# Shaping a nanobody against a HIT family hydrolase

The surface this nanobody covers, on a HIT family hydrolase from Parvibaculaceae, has two main parts. One is a short strand with its flanking loops, and the other is a neighboring helix bearing charged, polar and hydrophobic side chains.

The target sequence: MTWVFWQLAEWRLPQIKAESIAKPSPFETMAEDVWVAQTANAFAIEVVKEKLAPVHLLVISKERYATILDVPPEVRGEMINFAVDLARTYGVADSGFRLTTNTNPQGAQTVYHVHIHVIGGRQMGWLG

The starting nanobody: EVQLVESGGGLVQAGGSLRLSCVASGIIFDKNLFAWYRQPPGNERDWVATILKDKRNSADSVKGRFTVSRDNAKNTLYLQMNSLEPEDTATYYCWDPGNGIWGQGTLVTVSS

Residues are numbered sequentially along each chain, with no antibody numbering scheme. The target's strand runs from Val36 to Gln38, and its helix presents Phe82, Asp85, Leu86, Arg88, Thr89 and Tyr90. All three of the nanobody's binding loops, CDR1, CDR2 and CDR3, reach this surface.

The structures and binding effects here are model predictions, and experiments might show something different. Each trial makes substitutions in the template, the best nanobody so far, and is compared with it.

## CDR3 and CDR1 between strand and helix

What happens on changing proline 97 to serine in CDR3? The nanobody is predicted to bind much more tightly. Proline merely rests against the target's Asp85, whereas serine forms a hydrogen bond with it. Proline has no hydrogen to donate, so a small polar residue is plausibly a better neighbor for that carboxylate. This design becomes the template.

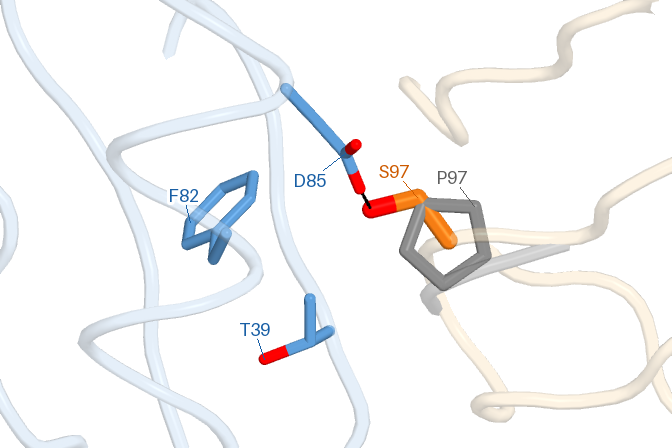
Proline 97 to serine, with the old side chain in gray, the new one in orange, and the target's Thr39, Phe82 and Asp85 in blue. Only one of the repeated predictions is pictured each time, with dashes for its possible hydrogen bonds; the discussion ignores those that don't recur across predictions.

How does lysine 31 to glutamine fare in CDR1? It is predicted to be deleterious. Both residues hydrogen bond to the backbone of the target's Glu32, Trp35 and Gln38. Glutamine adds another bond to Gln38 but gives up lysine's packing against Trp35 and Val36, which may cost more than the new bond returns. The template keeps lysine.

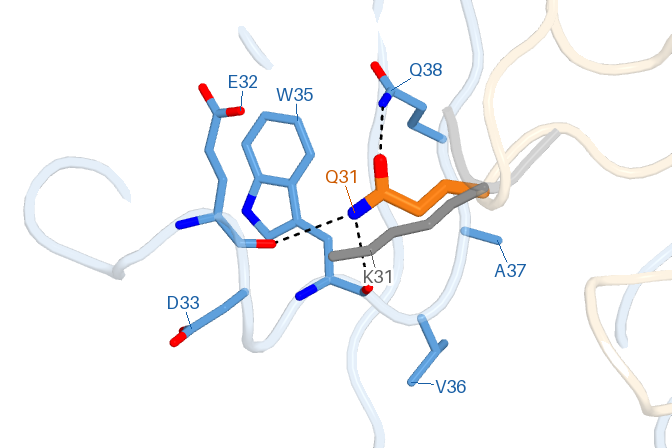
Lysine 31 to glutamine, beside the target's Glu32, Trp35, Val36, Ala37 and Gln38.

What about phenylalanine 29 to tyrosine, leucine 33 to phenylalanine and serine 97 to threonine together? This design is predicted to bind far more weakly and is set aside. Tyr29 loses the hold that phenylalanine has on the target's Gln38, Thr39 and Ala40. Phe33 adds contact with the target's Thr89, while Thr97 keeps the bond to Asp85 and also touches Thr39. The trial cannot divide the blame among the three.

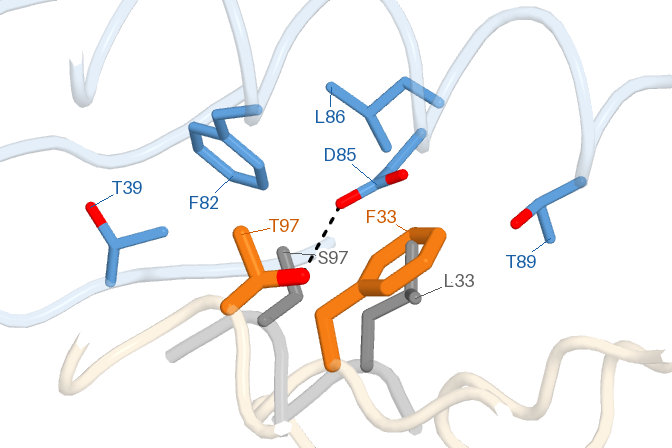
Leucine 33 to phenylalanine and serine 97 to threonine, with the target's Thr39, Phe82, Asp85, Leu86 and Thr89.

Does asparagine 32 to serine make a difference? The substitution is predicted to be neutral. Either residue only grazes the target's Gln38, so there seems little to gain or lose, and asparagine stays.

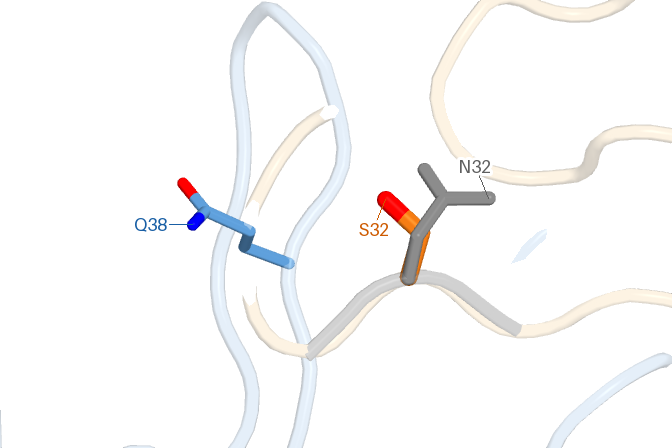
Asparagine 32 to serine, near the target's Gln38.

What does glycine 98 to leucine do in CDR3? It is predicted to be beneficial and joins the template. The main-chain hydrogen bond with the target's Ala40 survives, and the new side chain lies against Gln38 and Thr39, probably covering surface that glycine leaves open. Elsewhere, the nanobody's Tyr37 replaces its Trp95 as a hydrogen-bond partner of the target's Asp85, and its Thr50 and Lys55 lose packing against the target's Thr89.

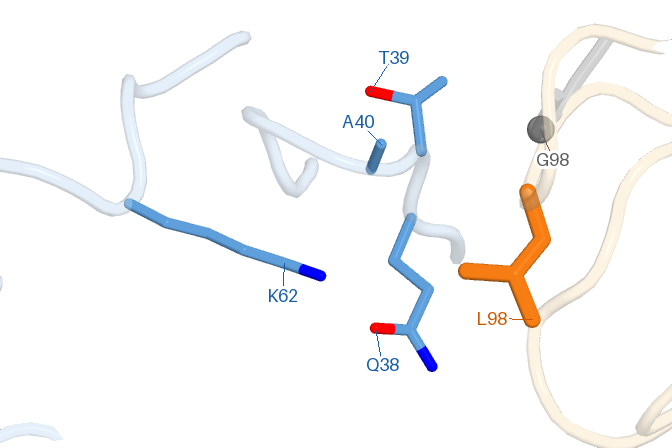
Glycine 98 to leucine, with the target's Gln38, Thr39, Ala40 and Lys62.

## CDR2 and the other loops along the helix

How does the template respond to leucine 52 to isoleucine, serine 97 to tyrosine and leucine 98 to glutamate? The combination is predicted to be strongly deleterious and is dropped. In the template, Leu52 touches the target's Ala37 and Thr89, Leu98 covers Gln38 and Thr39, and Ser97 now only brushes the surface. The variant cannot be placed reliably on the target, so there are no new contacts to explain the result.

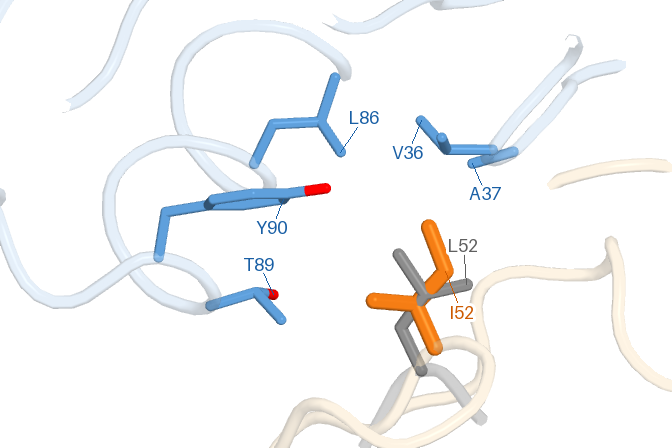
Leucine 52 to isoleucine, among the target's Val36, Ala37, Leu86, Thr89 and Tyr90.

What comes of lysine 55 to leucine in CDR2? Predicted binding is about the same, so lysine stays. Leucine touches the target's Thr89 as well as Tyr90, where lysine meets only Tyr90. Other contacts come and go, with the nanobody's Trp95 settling against the target's Asp85 and its Leu98 leaving Thr39, and these shifts may cancel.

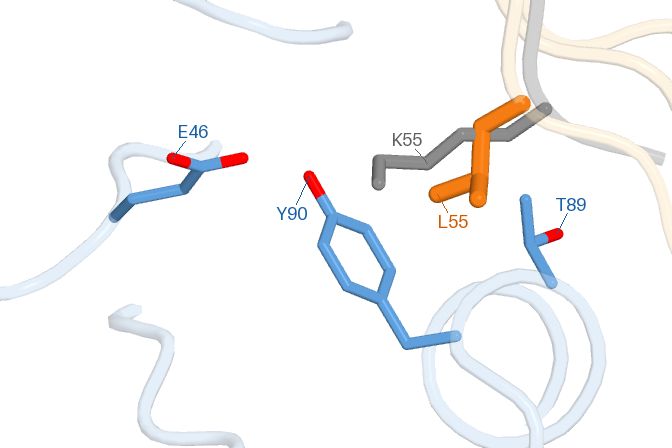
Lysine 55 to leucine, with the target's Glu46, Thr89 and Tyr90.

And leucine 33 to isoleucine in CDR1? This is also predicted to be neutral and is not kept. Isoleucine retains contact with the target's Asp85 and Leu86 and adds Ala37 and Phe82. However, the nanobody's Tyr37 and Thr50 lose their hydrogen bonds to the helix, perhaps offsetting the extra packing.

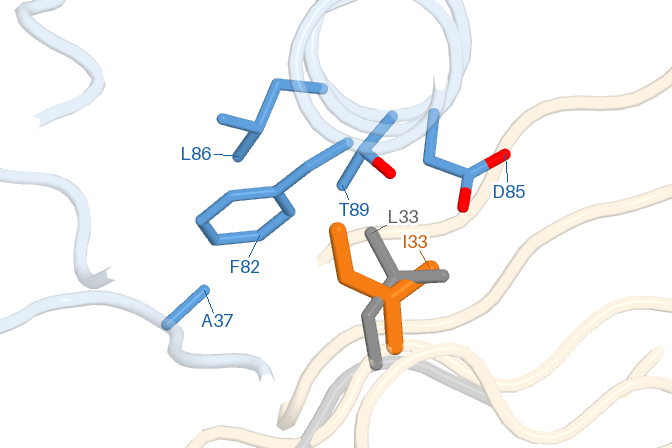
Leucine 33 to isoleucine, facing the target's Ala37, Phe82, Asp85 and Leu86.

What is the effect of asparagine 57 to serine? The design is predicted to bind much more weakly, and asparagine remains. Serine still hydrogen bonds to the backbone of the target's Arg88 but no longer lies against Thr89, and the nanobody's Tyr37 loses its bond to the target's Asp85. Position 57 appears to need both a polar tip and enough length to pack.

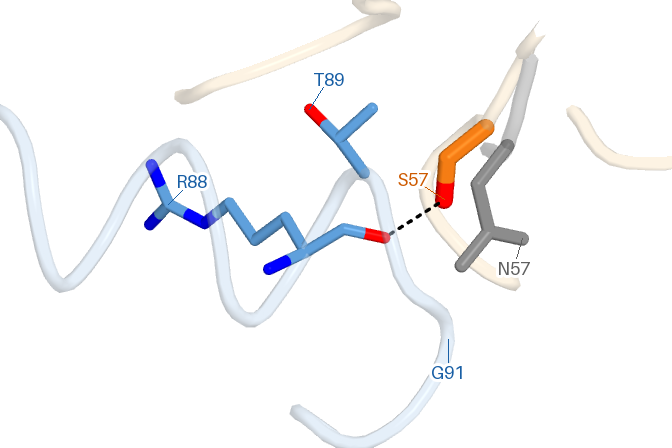
Asparagine 57 to serine, beside the target's Arg88, Thr89 and Gly91.

How does leucine 33 to phenylalanine do alone? It is predicted to be strongly deleterious, so leucine stays. The ring keeps contact with the target's Asp85 but trades Leu86 for Phe82. Since isoleucine is tolerated and retains Leu86, the site seems to suit a branched aliphatic group better than a broad ring. This substitution could account for the earlier loss alongside Tyr29 and Thr97, though it does not clear those two.

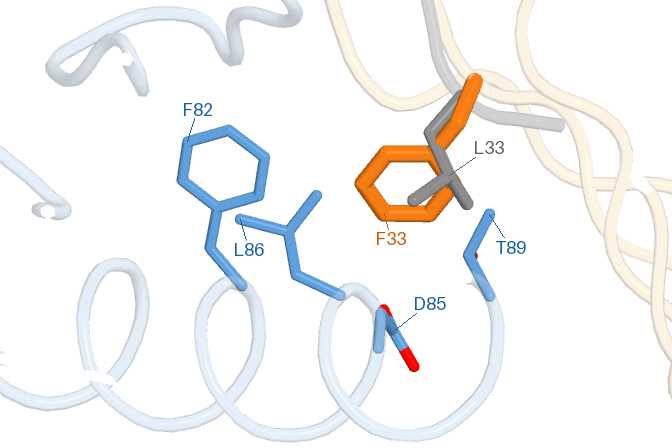
Leucine 33 to phenylalanine, with the target's Phe82, Asp85, Leu86 and Thr89.

## Around the target's Gln38 and across to the helix

What follows from leucine 98 to glutamate by itself? Much weaker binding is predicted, and the template is unchanged. Glutamate keeps the main-chain bond with the target's Ala40 and the contact with Gln38, but loses Thr39. A likely cost is partly burying a negative charge that gains no salt bridge in return.

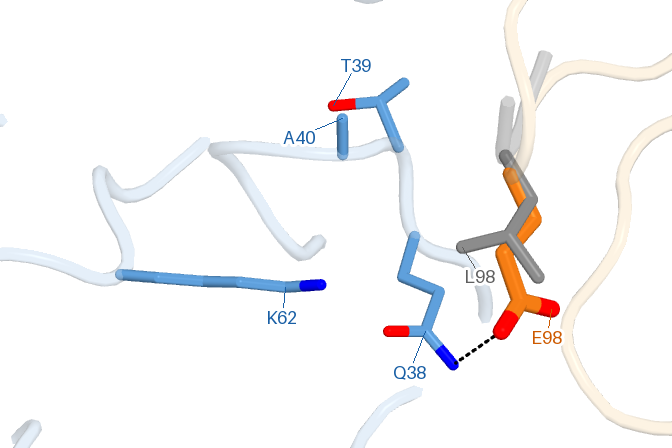
Leucine 98 to glutamate, near the target's Gln38, Thr39, Ala40 and Lys62.

What if lysine 31 to glutamine, threonine 50 to serine and lysine 55 to leucine are combined? The set is predicted to be beneficial, and all three enter the template. This time Gln31 keeps the packing against the target's Trp35, Val36 and Ala37 while adding hydrogen bonds to Gln38 and the backbone of Trp35. Ser50 preserves the bond to the target's Thr89, and Leu55 touches both Thr89 and Tyr90.

Nearby, the nanobody's Asn57 moves its bond from the backbone of the target's Arg88 to that of Thr89, and Leu98 trades contact with the target's Thr39 for a main-chain bond to Gln38. No single substitution earns the credit: Gln31 alone is predicted to be deleterious in an earlier template, Leu55 alone is predicted to be neutral, and Ser50 has no separate trial.

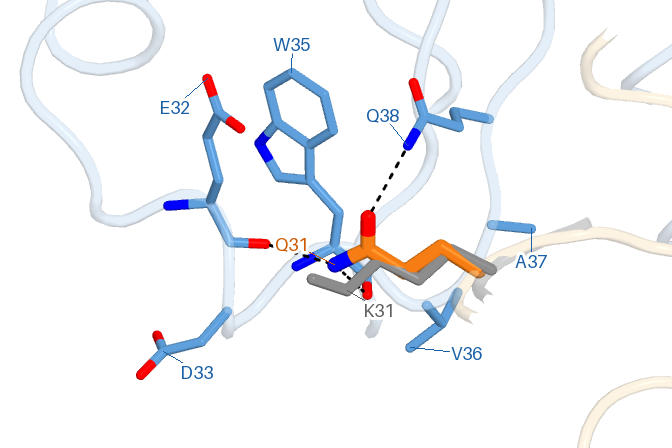
Lysine 31 to glutamine, along the target's Glu32, Trp35, Val36, Ala37 and Gln38.

Where do leucine 55 to phenylalanine, arginine 56 to proline and serine 97 to arginine lead? The nanobody is predicted to bind far more weakly, so none is kept. Arg97 forms a salt bridge with the target's Asp85, but Phe55 loses the target's Tyr90 and only skims Thr89. Pro56 lacks even the faint contact that arginine makes there. The nanobody's Ser50 and Asn57 also lose their bonds to the target's Thr89, suggesting that CDR2 is unsettled.

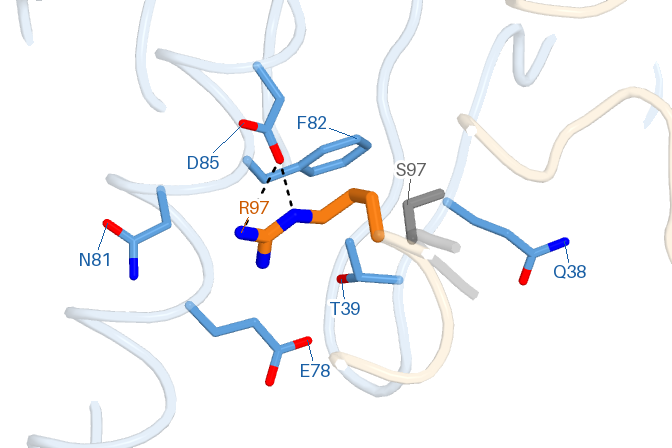
Serine 97 to arginine, with the target's Thr39, Asn81, Phe82 and Asp85.

What does serine 97 to arginine do on its own? It is predicted to be deleterious, though less so than the trio, and serine stays. In this template, serine hydrogen bonds to the backbone of the target's Gln38. Arginine exchanges that for a salt bridge with Asp85 and contacts with Thr39, Asn81 and Phe82. The nanobody's Tyr37 and Trp95 both lose hold of the target's Asp85, so the long side chain may displace more than it supplies.

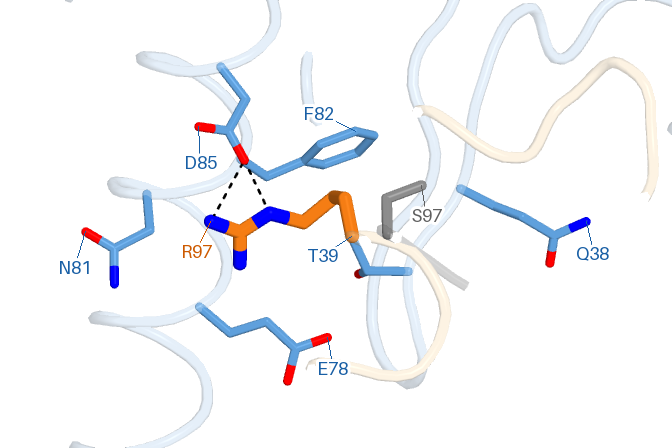
Serine 97 to arginine, amid the target's Gln38, Thr39, Asn81, Phe82 and Asp85.

## CDR2 between the target's Val36 and Thr89

How do leucine 52 to phenylalanine, leucine 55 to tyrosine and asparagine 57 to phenylalanine fare together? They are predicted to be strongly deleterious and are discarded. The template's residues here meet the target's Val36, Ala37, Thr89 and Tyr90. With three aromatic rings in their place, no dependable bound arrangement emerges, leaving the new contacts unknown.

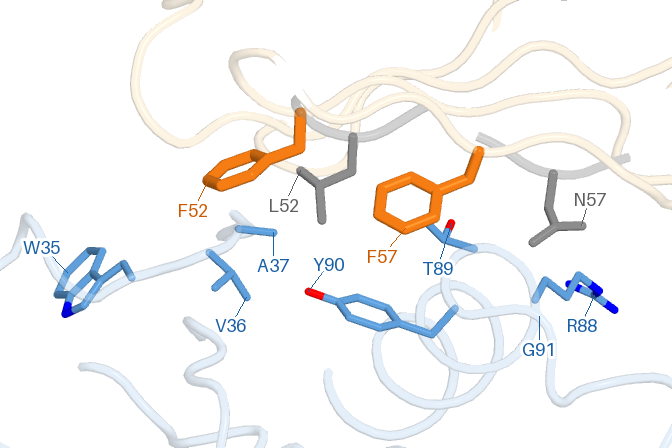
Leucine 52 to phenylalanine and asparagine 57 to phenylalanine, with the target's Val36, Ala37, Arg88, Thr89 and Tyr90.

What about leucine 52 to phenylalanine alone? It too is predicted to bind much more weakly, and leucine is retained. Leucine sits against the target's Val36 and Ala37, while the variant's placement is again uncertain. The ring may be too bulky for this spot, although no contacts are available to confirm that.

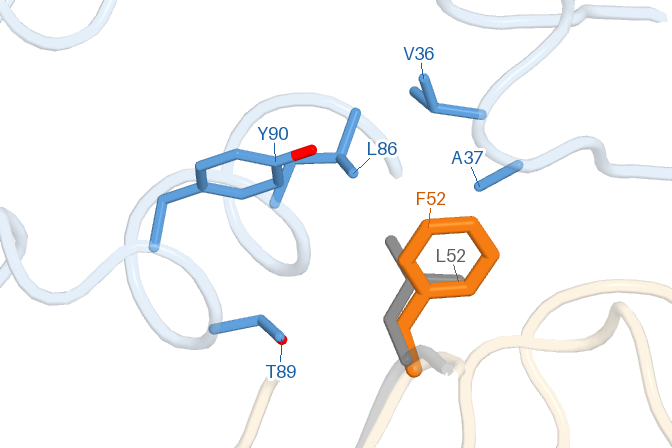
Leucine 52 to phenylalanine, near the target's Val36, Ala37, Leu86, Thr89 and Tyr90.

How does asparagine 57 to leucine compare? The substitution is predicted to be strongly deleterious and is not adopted. Leucine is close to asparagine in size, but its side chain cannot hydrogen bond to the backbone of the target's Thr89, and it makes only glancing contact with Arg88, Thr89 and Gly91. With the serine result, this suggests that neither size nor polarity suffices alone.

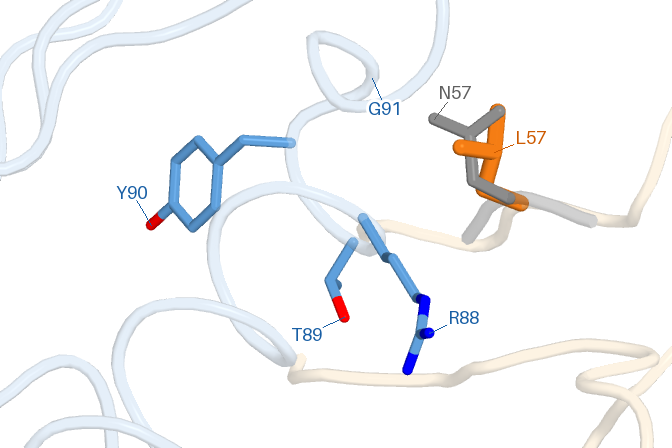
Asparagine 57 to leucine, beside the target's Arg88, Thr89, Tyr90 and Gly91.

## The whole interface

The best design carries lysine 31 to glutamine, threonine 50 to serine, lysine 55 to leucine, proline 97 to serine and glycine 98 to leucine. It is predicted to bind much more tightly than the starting nanobody, and its interface is modelled with confidence.

Its sequence: EVQLVESGGGLVQAGGSLRLSCVASGIIFDQNLFAWYRQPPGNERDWVASILKDLRNSADSVKGRFTVSRDNAKNTLYLQMNSLEPEDTATYYCWDSLNGIWGQGTLVTVSS

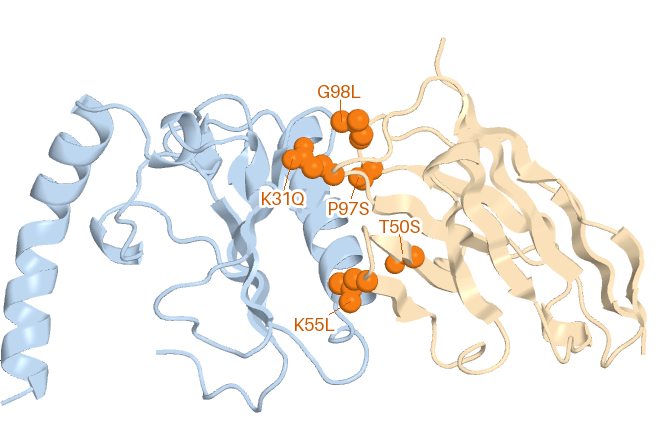
The final complex, with the target in pale blue, the nanobody in pale orange and the side chains that differ from the start as orange spheres.

Along the target's strand, the predictions favor backbone hydrogen bonds backed by packing. The nanobody supplies these through an uncharged leucine at 98, a small polar serine at 97, and a residue at 31 that both bonds and lies along the surface. Glutamine is favored there only in the company of Ser50 and Leu55.

Across the rest of the site, they favor aliphatic side chains on the nanobody: leucine or isoleucine at 33 and leucine at 52, with leucine also accepted at 55. Asparagine at 57 and a hydroxyl at 50 hold the target's Thr89, while the nanobody's Tyr37 and Trp95 meet the target's Asp85.

The predictions argue against phenylalanine at 33 or 52, serine or leucine at 57, proline or arginine at 97, and glutamate at 98. On this surface, they tend not to reward an extra contact, even a salt bridge, that comes at the expense of those already in place.